# Side-chain substitutions in a nanobody against a polyhydroxyalkanoic acid system protein

The site on this Planctomycetota polyhydroxyalkanoic acid system protein posed a mixed chemical problem. Its helices and strands presented aromatic, aliphatic and methionine side chains alongside charges of both signs, so a binder had to cover nonpolar surface while accommodating polar neighbours.

Target sequence: MKKLEVRVPHELDREEMRRRINDGLEKARAEYGATVGPIQSHWEAEDRIRIMLTVMGMQFNGQIENMGKELVVQLDLPGMASLFASKIQSGIQERLGGLVGSQQA

Starting nanobody: QVQLQESGGGLVQPGGSLRLSCAASGFIDSIIDMRWYRQAPGEEREFVAFIFEVFGGTNYADSVKGRFTISRDNGKNTLYLQMNSLKPEDTAVYFCVATDARGRKSWGQGTQVTVSS

Co-folded model of the target and the binder:
């Protein structure tokens, strides 16, 4: 099992970051829910959310933590998914970079 | 920033086959999935098939399962839709769609498929 860590700097306060993370998850559920099954999430602490989903029979378990000036994403890559670690890491970086850098939308 | 061009459409009799192609160019590095949609006259656009860039995982609309196959050519940035056992109900303009990591979609211009006896 390979572990990925992605750090994304940001200037958002806690409340806005939480709102954007929740909104981003709802958009992901609308976009991919029929394809990858339920995207499960829960806040484990005020600034840490755990996200779980299944893709092609592989269970992915990750977390996003807001450290105040950056988001830290940790994701365990099961089985064959580890072969695509660089592409998965780049996708997470781009997605979260857009989430933290977007204007009000 | 991604340019998509479909080809391979045409007129075919019921029961026949066609293979659609979609050539992708431009900023293709951040594509995470590719899809086919279709739109018949007077209808809304309808999902047809989906493929993830990573793993090649696929999904299909129920109406085409078992008859249509989505695939990609390794190294050529080309998406395909093999359509077998075609029915008059499959008559539509077929669109290739790419989704990037930020969720932005790029659409092709479409290619007409007409299934007529």
């Amino acid at each position: 099992m390979k572990k990925l860590e992605v750090r994304v700097p940001h200037e958002l306060d806690r409340e806005e970051m939480r709102r954007r993370i929740n909104d981003g998850l709802e958009k992901a559920r609308a976009e991919y829910g029929a394809t990858v099954g339920p995207i499960q999430s829960h806040w484990e602490a005020e600034d840490r959310i755990r996200i779980m989903l299944t893709v092609m029979g592989m269970q992915f378990n990750g977390q996003i933590e807001n450290m105040g000036k950056e988001l830290v994403v940790q994701l365990d890559l099961p089985g064959m998914a580890s072969l695509f670690a660089s592409k998965i890491q780049s996708g997470i970086q781009e997605r979260l970079g857009g989430l933290v850098g977007s204007q009000q939308a | 920033q991604v340019q998509l061009q479909e080809s391979g459409g045409g007129l075919v009799q019921p029961g026949g086959s066609l293979r659609l192609s979609c050539a992708a160019s431009g900023f293709i590095d951040s594509i995470i999935d590719m899809r086919w949609y279709r739109q018949a006259p007077g209808e809304e656009r309808e999902f047809v098939a989906f493929i993830f860039e990573v793993f090649g995982g696929t999904n299909y609309a129920d109406s085409v399962k078992g008859r249509f196959t989505i695939s990609r050519d390794n190294g050529k940035n080309t998406l395909y839709l093999q359509m077998n056992s075609l029915k008059p109900e499959d008559t539509a303009v077929y669109f290739c769609v790419a989704t990037d990591a930020r969720g932005r979609k790029s659409w092709g211009q479409g290619t007409q498929v007409t299934v007529s006896s």

All structures and outcomes here came from computation, and no affinity was measured. Residues were numbered sequentially along each chain, without an antibody numbering scheme.

Initially, the binder's CDR2 loop lay against the nonpolar surface, CDR1 met target Glu31 and Tyr32, and CDR3 reached target Glu31, Gly91, Glu94 and Arg95. In each round, a script made substitutions in the best design so far, called the baseline.

## CDR1 and CDR3 along the target helix

In round 1, D29S was predicted to be equivalent to the baseline. Binder Asp29, in CDR1, only grazed target Lys87, as did serine. The negative charge therefore appeared to contribute little, despite the nearby lysine, and Asp29 was retained.

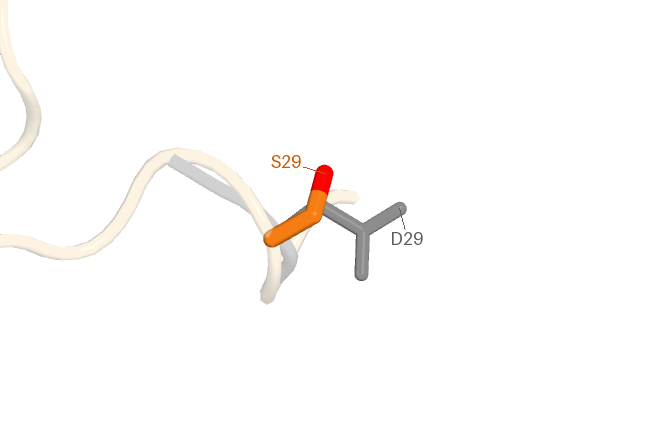
Close-up of D29S, with the old side chain gray and the new one orange; target residues, blue in the close-ups, were too distant to be drawn here. In every panel, a dashed line is a polar contact in that particular model; a bond that most other predictions lack is treated as absent in the text.

In round 2, the A101S variant underperformed the baseline in predicted binding. Binder Ala101, in CDR3, had rested against target Gly91 and Glu94 and made a backbone hydrogen bond to Arg95. The serine variant could not be placed reliably and was dropped. Glycine lets a partner approach a helix closely, which may have left little room or water for an added hydroxyl.

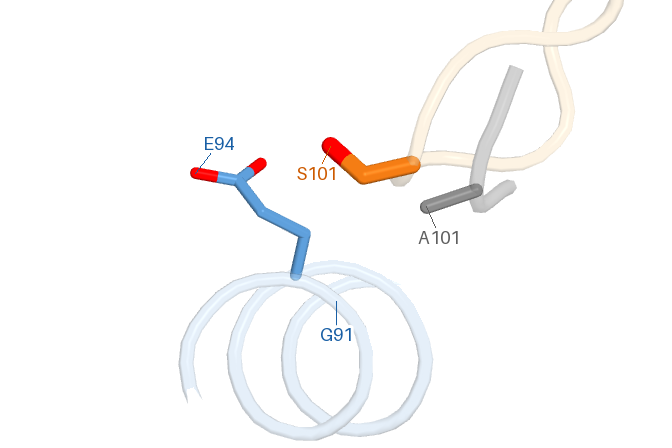
A101S beside target Gly91 and Glu94.

In round 3, the predicted effect of D33F+A101D+G103D was to weaken binding greatly. Binder Asp33 had hydrogen-bonded to target Tyr32 near the like-charged Glu31, while binder Ala101 adjoined target Glu94 and binder Gly103 skimmed target Arg95. No dependable pose emerged, and the baseline stood. Losing the hydrogen bond or bringing acids toward Glu94 could each have contributed.

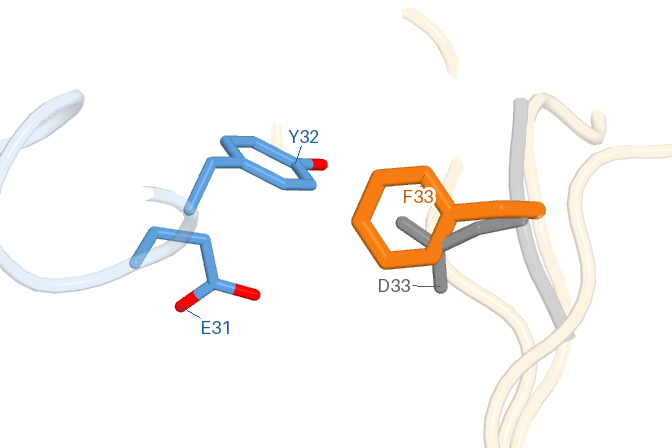
D33F laid onto the earlier design's pose, with target Glu31 and Tyr32.

## CDR2 and the nonpolar patch

With V54I in place in round 4, the target was predicted to be engaged better than by the baseline. Binder Val54 had contacted target Phe84 and Lys87, whereas isoleucine contacted Phe84 and Ile88. Its extra carbon probably reached further into the nonpolar face of the helix while preserving a branched shape. V54I was carried forward.

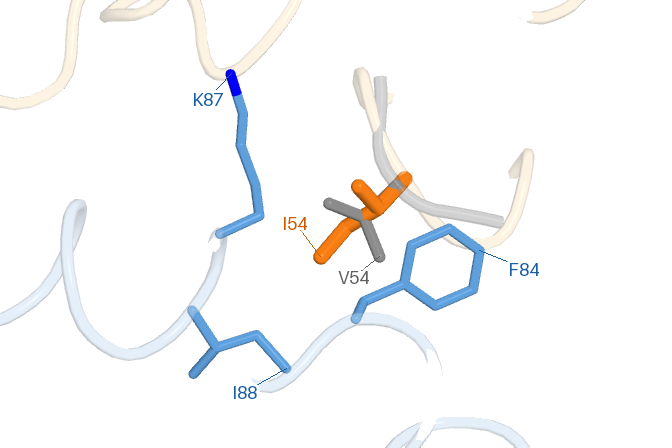
V54I with target Phe84, Lys87 and Ile88.

In round 5, F52M+F55I+G57P gave stronger predicted binding than the baseline. Binder Met52 kept the phenylalanine's contacts with target Tyr32 and Val36 but not Thr35. Binder Ile55 still met target Met58, Phe60 and Phe84, exchanging target Val55 and Ala81 for Met56. Binder Gly57 had scarcely reached target Met56, but proline lay against target Thr35, Val55 and Met56. Binder Asp33 and Asn59 also gained packing on target Tyr32 and Thr35, respectively.

Proline may have added nonpolar surface and stiffened the loop, and the nonaromatic side chains may have fitted more closely, but their contributions were not separated. All three entered the baseline.

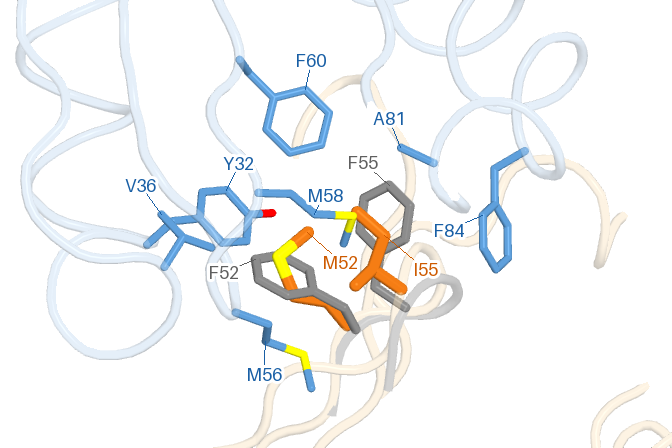
F55I and F52M among target Tyr32, Val36, Met56, Met58, Phe60, Ala81 and Phe84.

## Polar contacts and neighbouring packing

In round 6, the D29K+D33N+N59Q variant fell far below the baseline in predicted binding. Binder Asp29 had by then formed a backbone hydrogen bond to target Lys87, while binder Asp33 bonded to target Tyr32 and binder Asn59 touched target Thr35. The variant lacked a reliable pose and was discarded. Possible causes included repulsion between the new lysine and Lys87, or a poorer hydrogen bond from neutral Asn33.

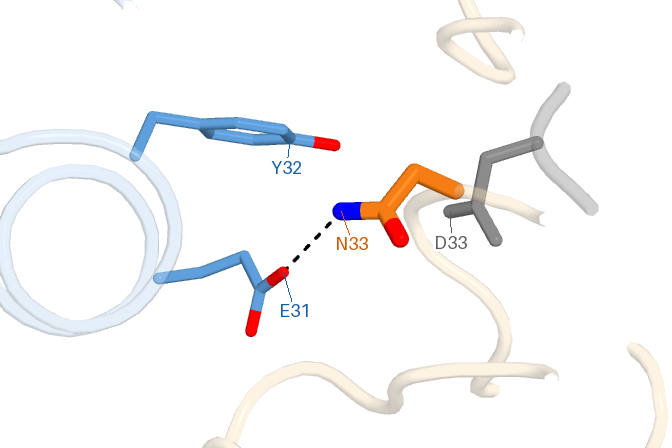
D33N beside target Glu31 and Tyr32.

In round 7, I31P+P57L+K105E was computed to weaken binding sharply. Binder Ile31 had made a backbone hydrogen bond to target Lys87, binder Pro57 had covered target Thr35, Val55 and Met56, and binder Lys105 had formed a salt bridge with target Glu31. The variant's placement was uncertain, and it was not kept. Charge reversal probably replaced attraction with repulsion, although adding one proline and removing another could also have reshaped the loops.

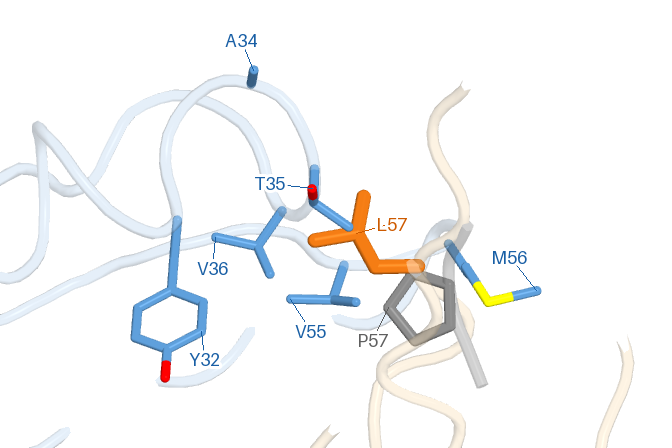
P57L laid onto the earlier design's pose, with target Tyr32, Ala34, Thr35, Val36, Val55 and Met56.

With M52Y+I54W+A101D in round 8, modelled engagement was far worse than the baseline's. Binder Met52 had lain against target Tyr32 and Val36, binder Ile54 against target Phe84, Lys87 and Ile88, and binder Ala101 against target Gly91. Large rings might have crowded these sites, and aspartate would be costly to bury, but no trustworthy pose was available to distinguish the causes. The baseline was unchanged.

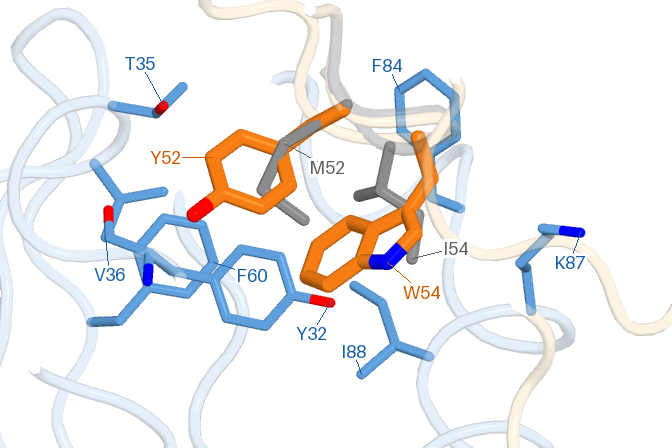
I54W and M52Y laid onto the earlier design's pose, with target Tyr32, Thr35, Val36, Phe60, Phe84, Lys87 and Ile88.

## The flanks of CDR2 and CDR1

In round 9, N59P was predicted to bind far more weakly than the baseline. Proline preserved binder Asn59's contact with target Thr35, and binder Pro57 gained target Val36. However, binder Met52 lost target Tyr32, and binder Ile55 lost target Met56 and Phe60. Proline's constrained backbone probably shifted CDR2, disturbing packing well beyond the substituted position. Asn59 stayed.

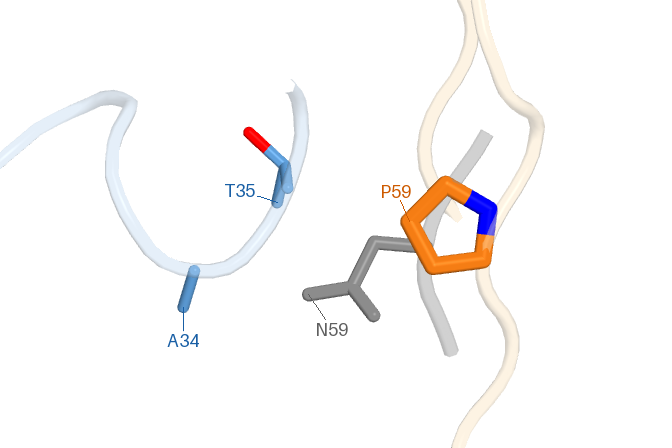
N59P with target Ala34 and Thr35.

In round 10, the I28Q variant's predicted binding paralleled the baseline's. Binder Ile28 had only brushed target Lys87, and glutamine found no consistent partner. The backbone hydrogen bond between binder Asp29 and target Lys87 also disappeared, suggesting that this edge of CDR1 mattered little. The substitution was not adopted.

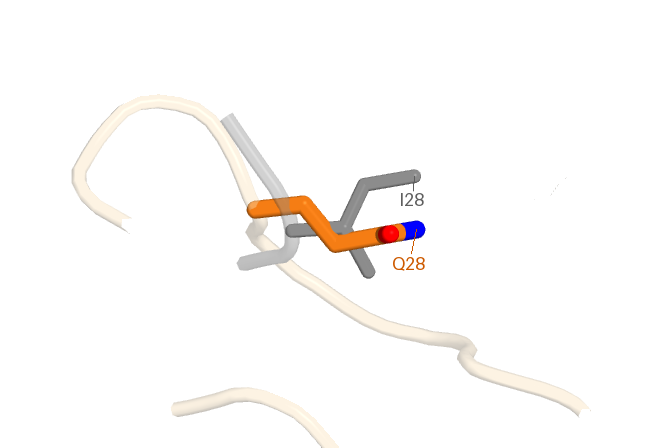
I28Q, with no target residue near enough to be drawn.

In round 11, the computed effect of F50V was to strengthen binding. Binder Phe50, in CDR2, had contacted target Tyr32 and Thr35, and valine kept only Thr35. In exchange, binder Met52 gained target Thr35 and binder Asn59 gained target Ala34. Removing the bulky ring may have let these neighbours settle closer to the helix. F50V joined the baseline.

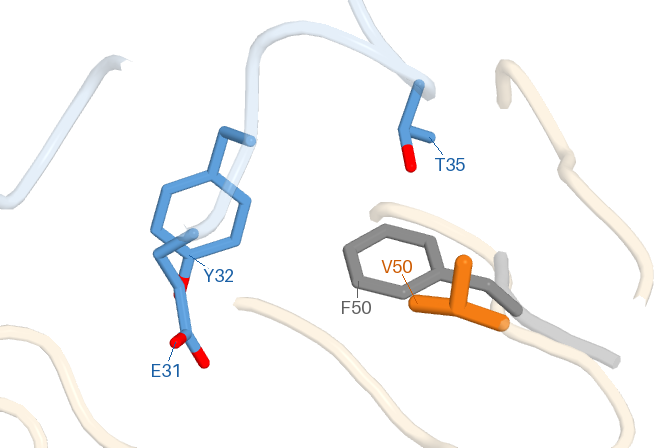
F50V with target Glu31, Tyr32 and Thr35.

## Around target Glu31, Tyr32 and Thr35

With D33L+P57L+A101S in round 12, the target was predicted to be engaged far less well than by the baseline. Leucine could not reproduce binder Asp33's hydrogen bond to target Tyr32, nor the rigid ring that binder Pro57 set against target Thr35, Val55 and Met56. A101S, facing target Gly91 and Glu94, had already been unfavorable alone. Any of these could have contributed; the variant had no clear pose and was set aside.

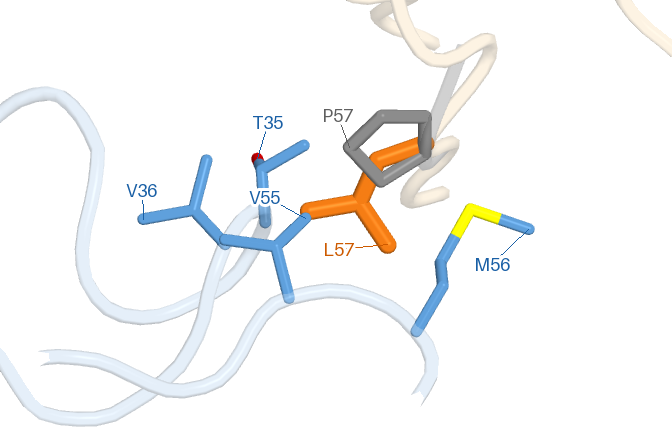
P57L laid onto the earlier design's pose, with target Thr35, Val36, Val55 and Met56.

In round 13, the I31W+R35L+K105Q variant greatly underperformed the baseline in modelled binding. Binder Arg35 and Lys105 had both formed salt bridges with target Glu31, which neutral replacements could not do. That loss was a plausible cause, but tryptophan might also have disturbed the backbone hydrogen bond from binder position 31 to target Lys87. The complex could not be modelled with confidence, and the baseline remained.

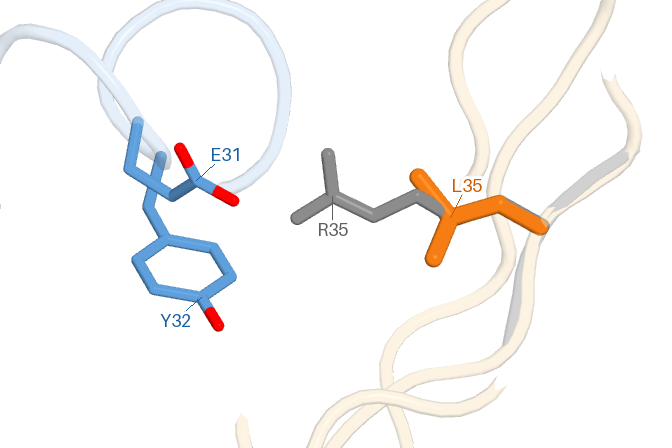
R35L laid onto the earlier design's pose, with target Glu31 and Tyr32.

In round 14, D33P was predicted to weaken binding severely. Binder Asp33 had both packed against and hydrogen-bonded to target Tyr32, and the proline variant gave no reliable arrangement. Any relief of repulsion from target Glu31 was apparently outweighed by the lost hydrogen bond or by strain in CDR1. Asp33 was kept.

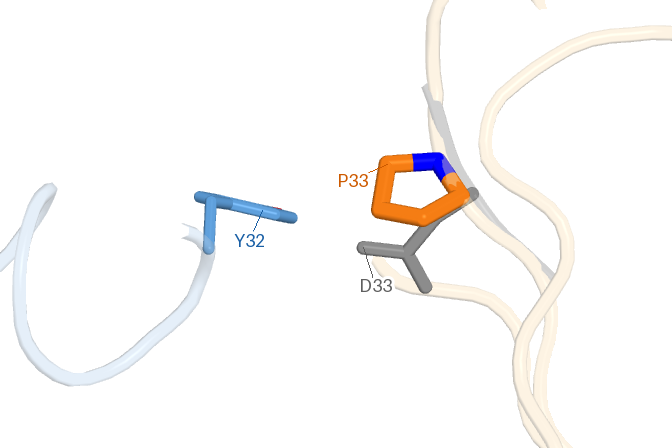
D33P laid onto the earlier design's pose, with target Tyr32.

## CDR2 against the target's aromatic residues

In round 15, V50F+I55L+D100S gave weaker predicted binding than the baseline. Restored binder Phe50 regained target Tyr32, but binder Ile32 lost that residue and binder Met52 lost target Thr35, partly reversing round 11. Binder Leu55 kept target Met58, Phe60 and Phe84 but traded target Val55 and Met56 for Ala81. Neither aspartate nor serine at binder position 100 made a steady contact. Altered CDR2 packing seemed the likeliest cause, and the variant was dropped.

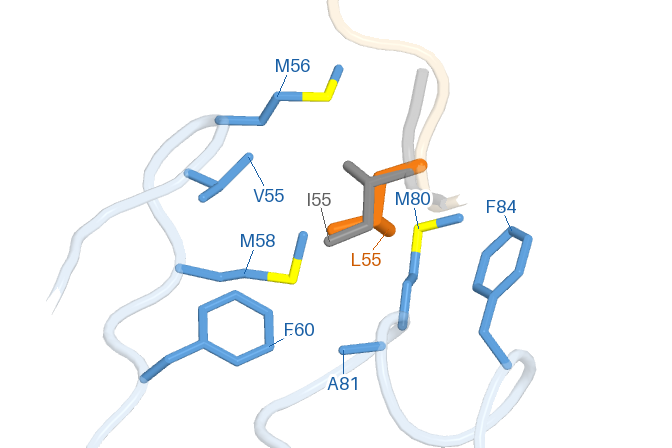
I55L among target Val55, Met56, Met58, Phe60, Met80, Ala81 and Phe84.

With M52Y alone in round 16, predicted engagement was far worse than the baseline's. Binder Met52 had spanned target Tyr32, Thr35 and Val36, whereas the tyrosine variant could not be positioned confidently. Phenylalanine had occupied this position in the starting design, so an aromatic ring alone did not explain the result. The added hydroxyl, or a rigid ring within the remodelled CDR2, may have fitted poorly. Met52 was retained.

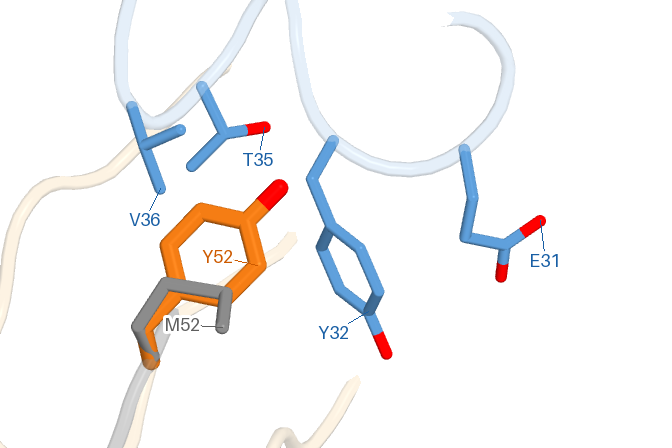
M52Y laid onto the earlier design's pose, with target Glu31, Tyr32, Thr35 and Val36.

## The interface as a whole

The best design was the baseline established in round 11, carrying F50V+F52M+V54I+F55I+G57P, all in CDR2. It was predicted to bind far better than the starting nanobody, and its interface was modelled with confidence.

Final sequence: QVQLQESGGGLVQPGGSLRLSCAASGFIDSIIDMRWYRQAPGEEREFVAVIMEIIGPTNYADSVKGRFTISRDNGKNTLYLQMNSLKPEDTAVYFCVATDARGRKSWGQGTQVTVSS

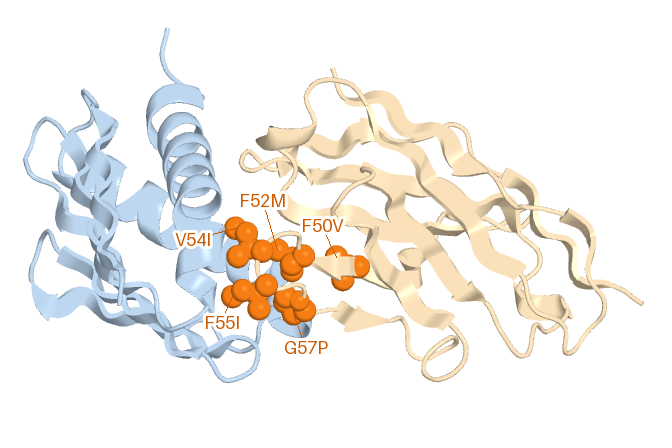
The final complex, with the target pale blue, the binder pale orange and the side chains that differ from the start as orange spheres.

The predictions favored moderately sized, nonaromatic, hydrophobic side chains in CDR2. Binder Val50 and flexible Met52 together covered target Tyr32, Thr35 and Val36. Binder Ile54 met target Phe84, Lys87 and Ile88, while binder Ile55 and Pro57 covered the patch formed by target Val55, Met56, Met58 and Phe60. Only the gains from Val50 and Ile54 were isolated; the other three substitutions were favored as a group.

Around this core, the predictions favored keeping positive binder Arg35 and Lys105 opposite target Glu31, hydrogen-bonding binder Asp33 against target Tyr32, and small binder Ala101 against target Gly91. Support for the salt bridges came only from combined substitutions. Binder positions 28 and 29 tolerated the neutral polar replacements tried.

The predictions disfavored proline at binder positions 33 and 59, tyrosine at 52 and serine at 101, as well as combinations that removed the positive charges facing target Glu31 or placed an acid near target Glu94.